# A nanobody on the helical surface of GrpE

The surface covered by this nanobody is a stretch of helices where methionines and leucines lie among acidic side chains. It belongs to the nucleotide exchange factor GrpE from the Parcubacteria group, and the sequence may represent just one domain. All structures and outcomes described here were computed, and none was measured experimentally.

Target: MSEQFKGEKGPASENLEDQKHRELQEAMDEEDRIMREIDNVLASTQDKAEAEKIVLEKLAPLMDEAMKKSSEALRVWLDTMREASERERKELNDMEKDLGKE

Starting nanobody: QVQLQESGGGLVQAGGSLRLSCAASGRTFSIKSMGWFRQAPGKEREFVATVSWSDGSPVYADFVKGRFTLSRDNAKNMVYLQMNSLKPEDTAVYYCGANRSTFPVTSDKLYHYWGQGTQVTVSS

Residues are numbered sequentially along each chain, without an antibody numbering scheme. The starting design made most of its contacts through CDR3, where all changes lay unless noted. Each step altered the running best and was compared with it.

## The loop around target E52

Step 1 was R27M/T102K/S107H/L110F. Binder R27, in CDR1, had formed a salt bridge with target E31, T102 and S107 had hydrogen-bonded to target D39 and E52 respectively, and L110 had rested against target E52, V55 and L56. The variant ranked worse. It could not be placed reliably on the target, and no single change could be blamed.

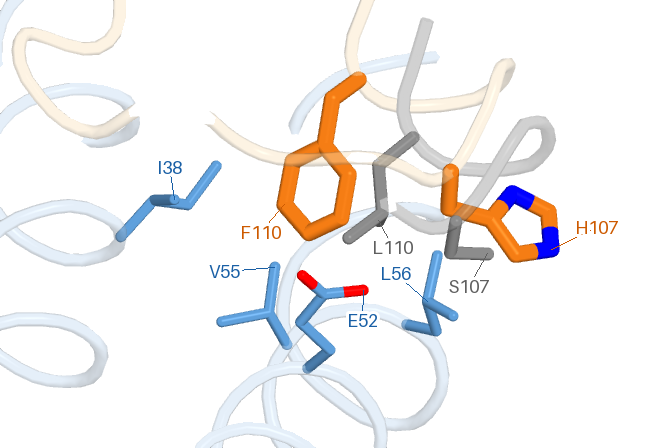
L110F and S107H near target I38, E52, V55 and L56, with old side chains gray, new ones orange and target residues blue in the close-ups. The close-ups each come from a single predicted structure, whose polar contacts are dashed; the text follows the consensus of the predictions, so the two can differ.

In step 2, S107D/K109Y/L110I/Y113R, the same S107 and L110 were replaced, along with K109, which lay against target L56, and Y113, which lay against target M67. This was predicted to weaken binding greatly. No dependable binding mode emerged, although an aspartate next to target E52 was a plausible source of repulsion.

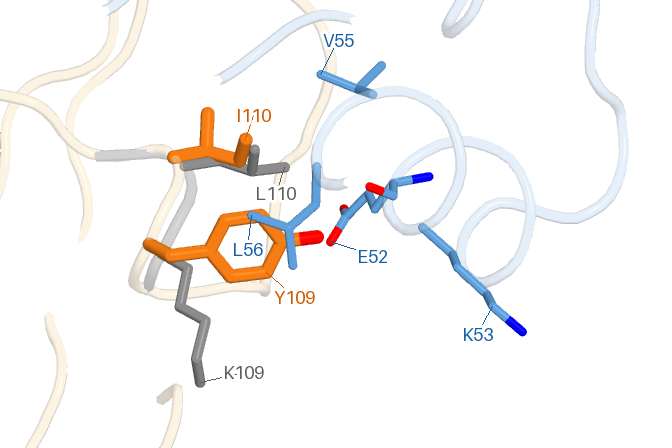
L110I and K109Y laid onto the earlier design's pose, with target E52, K53, V55 and L56.

Step 3, V105D/T106R, replaced a valine touching target L42 and E52 and a threonine hydrogen-bonded to E52. The pair ranked far worse. Its placement was uncertain, but charged groups may have fitted poorly where compact, neutral ones had been.

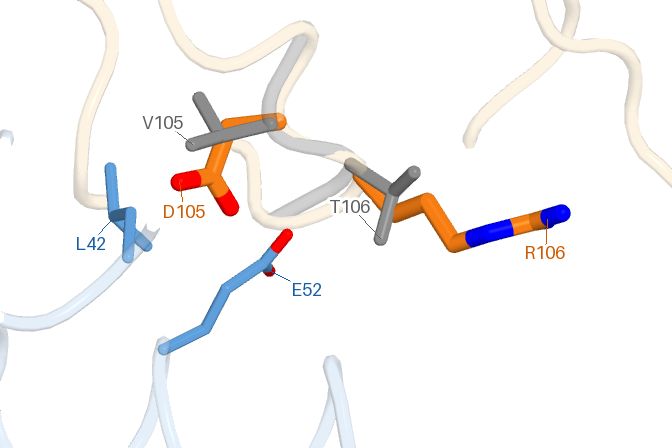
V105D and T106R laid onto the earlier design's pose, with target L42 and E52.

T106Y/S107K, step 4, altered neighbors that both made backbone hydrogen bonds with target E52. It was expected to hurt badly, and again left no trustworthy pose. A lysine near a glutamate was not enough, perhaps because the larger side chains disturbed the loop.

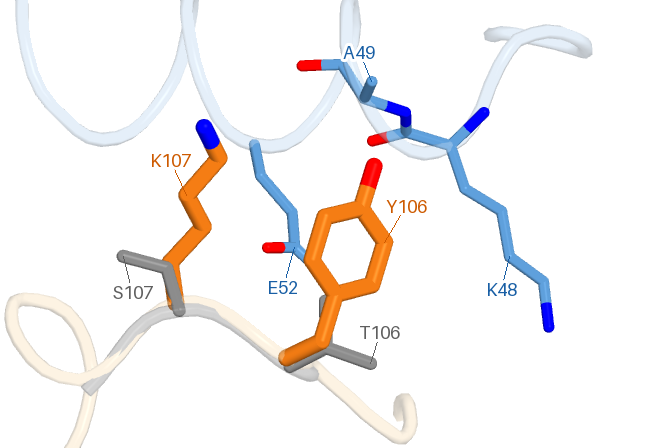
S107K and T106Y laid onto the earlier design's pose, with target K48, A49 and E52.

## The helix from target E31 to D39

Step 5 made the single change T102Q, at a threonine hydrogen-bonded to target D39. It ranked better and became the running best. The glutamine only grazed D39, and binder R100 lost contact with target M35, so the contacts did not explain the gain.

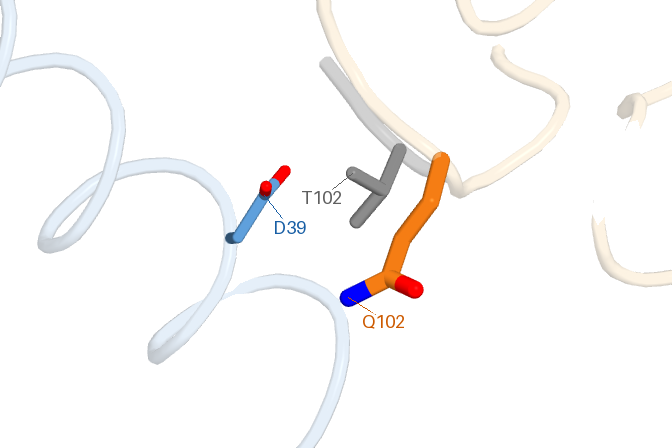
T102Q beside target D39.

Step 6 combined S101L/K109R. The serine had hydrogen-bonded to target D39, and the lysine had leaned on target L56. The pair was predicted to strengthen binding and was kept. L101 nestled against target M35 and I38, while R109 brushed target L56 and D64. Binder R100 regained M35, Q102 made a backbone hydrogen bond with D39, and S107 reached L56. Covering nonpolar surface with leucine was a likely benefit, though it was not tested alone.

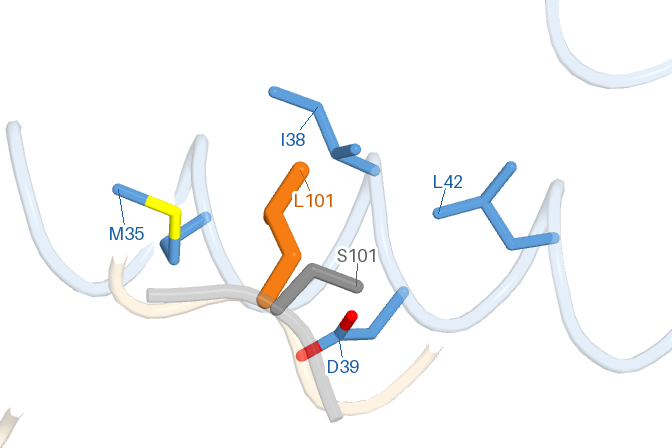
S101L with target M35, I38, D39 and L42.

Step 7, R100T/R109K, removed the arginine that bridged to target E31 and D32 and lay on M35, and reversed the change at 109, with its light contacts to target L56 and D64. The result ranked worse. T100 only skimmed target M35 and M63, K109 skimmed L56, and binder H112 lost contact with M35. Giving up the salt bridges probably contributed.

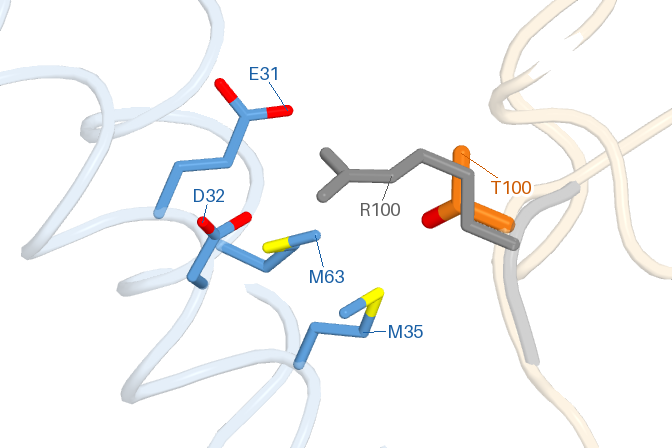
R100T with target E31, D32, M35 and M63.

Step 8 was P58T/R100K, pairing a change at the same salt-bridging arginine with one at a CDR2 proline that had no stable target contact. This was expected to help, and both changes were carried forward. K100 lay along target E31 and M35 and kept the bridge to E31, though not to D32, while binder L110 gained target M63. T58 made no lasting contact. Taken with step 7, this suggested that position 100 suited a long, positive side chain.

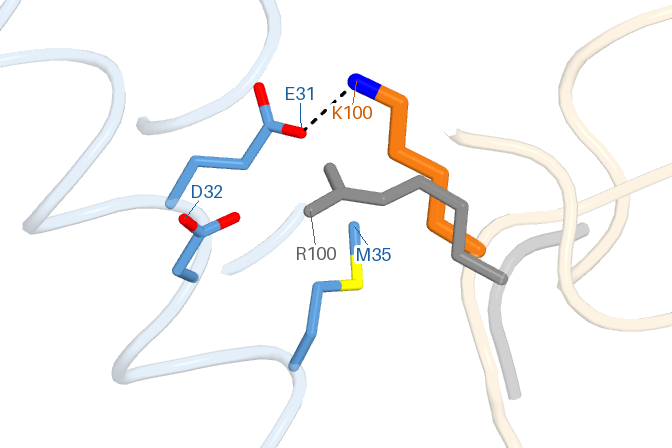
R100K with target E31, D32 and M35.

## The surface from target L42 to M67

In step 9, S107L/H112F, the serine had a backbone hydrogen bond with target E52 and touched L56, and the histidine lay against target M63 and M67. The variant ranked far worse. With no reliable structure, the effects of the two changes could not be separated.

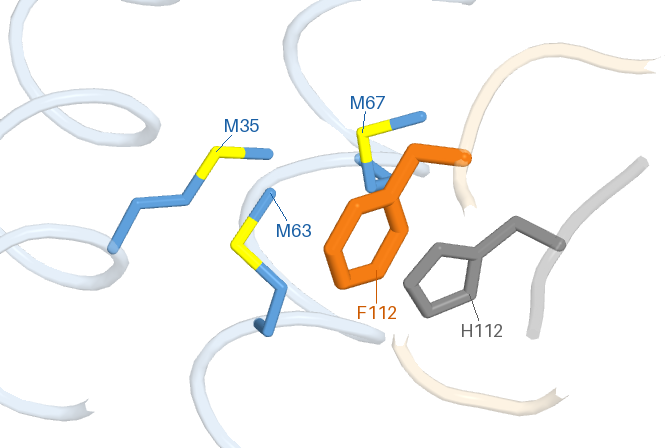
H112F with target M35, M63 and M67.

Step 10, P104L/S107L, changed that serine together with a proline that made no persistent target contact. Binding was predicted to weaken sharply. L104 also stayed clear of the target, and L107 touched E52 without the hydrogen bond or the L56 contact. Binder L110 lost target E52, L56 and M63, suggesting that the neighboring part of the loop had been unseated.

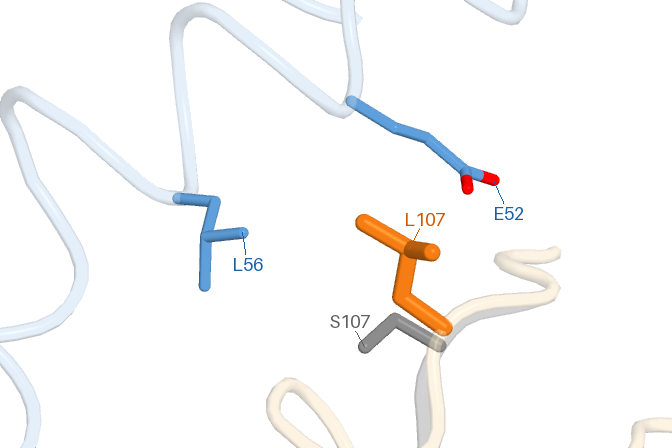
S107L with target E52 and L56.

Step 11 tested F103Y alone. The phenylalanine had covered target D39, L42 and A43, with a backbone hydrogen bond to D39. The variant ranked about the same and was not kept. Tyrosine preserved that bond and the L42 and A43 contacts and reached target K48, while binder L110 lost target E52. Either ring seemed to serve.

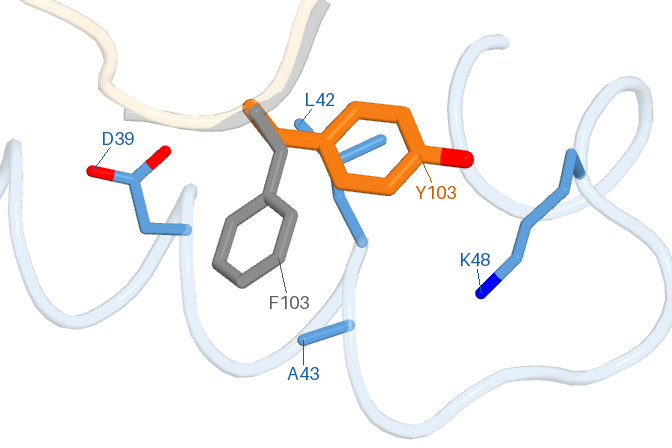
F103Y with target D39, L42, A43 and K48.

Step 12 isolated S107L, at the serine contacting target E52 and L56. It was expected to hurt severely. The leucine kept the backbone bond with E52 but missed L56, and although binder R27 gained target L74, L110 again lost E52, L56 and M63. In this version of the loop, the added bulk apparently displaced L110.

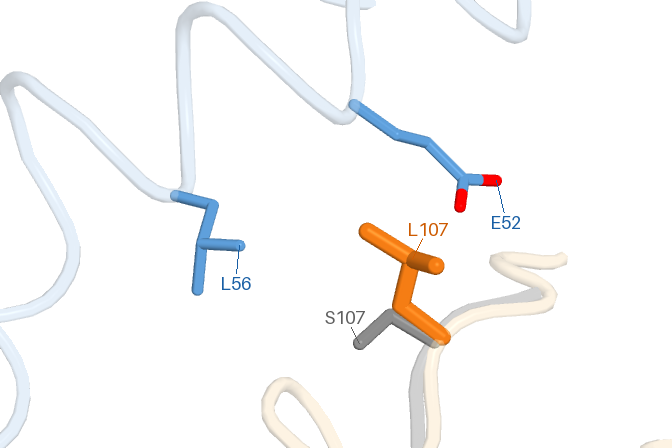
S107L on its own, with target E52 and L56.

Step 13, L101D/S107R, replaced the same serine and the leucine covering target M35 and I38. It ranked far worse, with no credible pose. An aspartate facing nonpolar residues, close to target D39, was one likely liability.

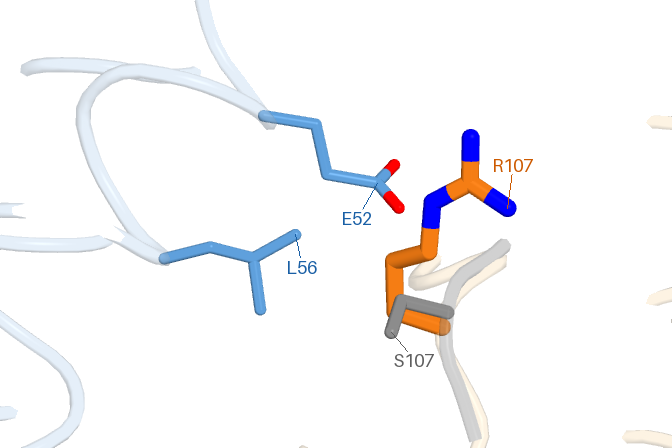
S107R laid onto the earlier design's pose, with target E52 and L56.

Step 14 combined I31L/F103Y/V105T/S107L. Binder I31, in CDR1, had no regular target contact. F103 had covered target D39, L42 and A43, V105 had touched L42 and E52, and S107 had met E52 and L56. The set was predicted to strengthen binding and became the running best.

Y103 retained the phenylalanine's contacts, T105 only grazed L42, and binder L31 stayed off the target. L107 now lay against both E52 and L56. Binder T106 lost its hydrogen bonds to E52, and R27 gained target L74. L110 lost E52 but, unlike in steps 10 and 12, held on to M63. The accompanying changes may have let the loop accommodate the leucine, although none could be credited individually.

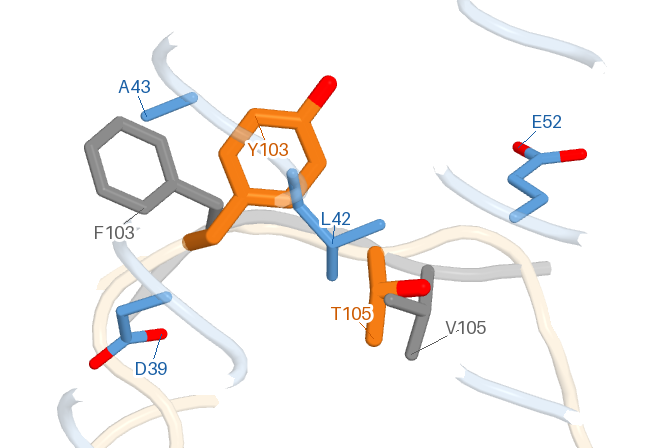
F103Y and V105T with target D39, L42, A43 and E52.

Step 15 was Y103S/R109F. The tyrosine had covered target D39, L42 and A43, and the arginine by now lay on target L56 and formed a salt bridge with D64. The pair ranked far worse, and the nanobody shifted. S103 hydrogen-bonded to D39 and touched L42 but lost A43, while F109 met target L56, A60 and M63. Binder T105 and T106 gained hydrogen bonds to target E52, but K100 lost E31 and R27 lost L74. The new contacts apparently could not make up for the missing ring and salt bridges.

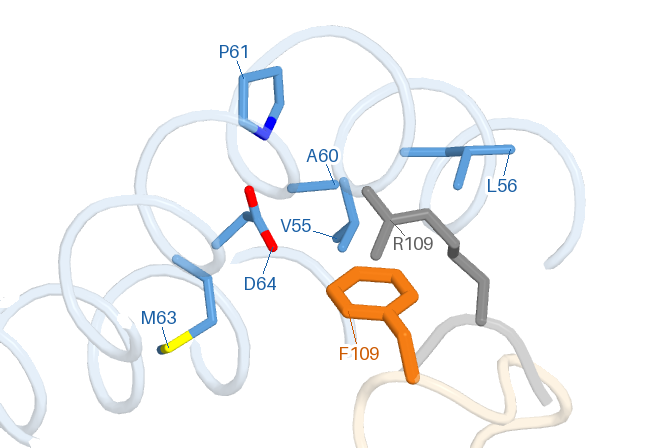
R109F with target V55, L56, A60, P61, M63 and D64.

Step 16, L101N/H112F, replaced the leucine lying on target M35, I38 and D39 and the histidine that touched target M63 and M67 and hydrogen-bonded to D64. Binding was predicted to weaken greatly, and the pose was unresolved. Asparagine offers little nonpolar cover and phenylalanine has no hydrogen-bonding side chain, so either could have contributed.

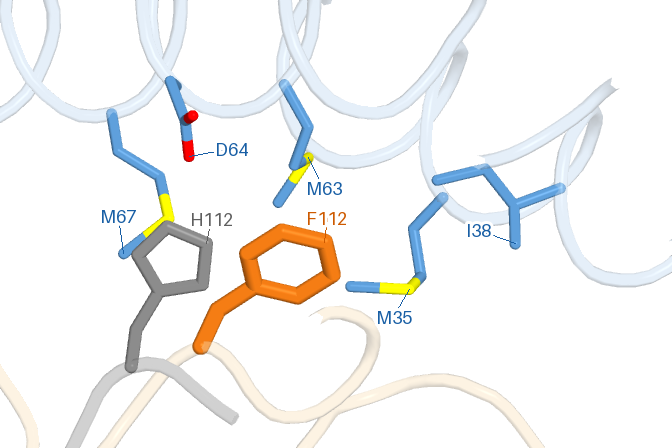
H112F with target M35, I38, M63, D64 and M67.

## The interface as a whole

The best design came from step 14. It carried I31L/P58T/R100K/S101L/T102Q/F103Y/V105T/S107L/K109R, ranked far better than the start and had a confidently predicted interface.

Final nanobody: QVQLQESGGGLVQAGGSLRLSCAASGRTFSLKSMGWFRQAPGKEREFVATVSWSDGSTVYADFVKGRFTLSRDNAKNMVYLQMNSLKPEDTAVYYCGANKLQYPTTLDRLYHYWGQGTQVTVSS

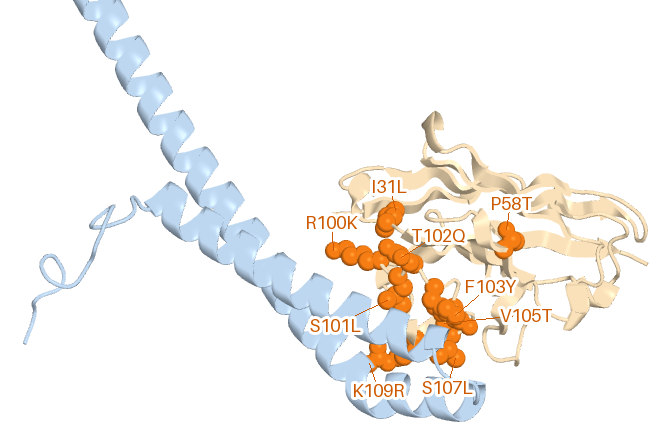
The whole final complex, with the target pale blue, the binder pale orange and side chains that differ from the start as orange spheres.

The predictions favored a CDR3 that covered the target's nonpolar patches and met nearby acids with positive or hydrogen-bonding groups. That meant a long, positive side chain at binder 100 for target E31 and M35, leucine at 101 for M35 and I38, and an aromatic ring at 103 over L42 and A43. Glutamine was preferred to threonine at 102, and both 102 and 103 made backbone hydrogen bonds with target D39. Farther along, binder R109 spanned target L56 and D64, L110 covered V55 and M63, and H112 met M63, M67 and D64. From CDR1, R27 touched target L74.

The predictions argued against acidic residues at binder 101, 105 or 107, bulky ones at 106, loss of the ring at 103 or the charge at 100, and phenylalanine at 112, though all these were tested only alongside other changes. Position 107, facing target E52 and L56, depended on its surroundings: leucine was strongly disfavored alone and favored only together with I31L/F103Y/V105T.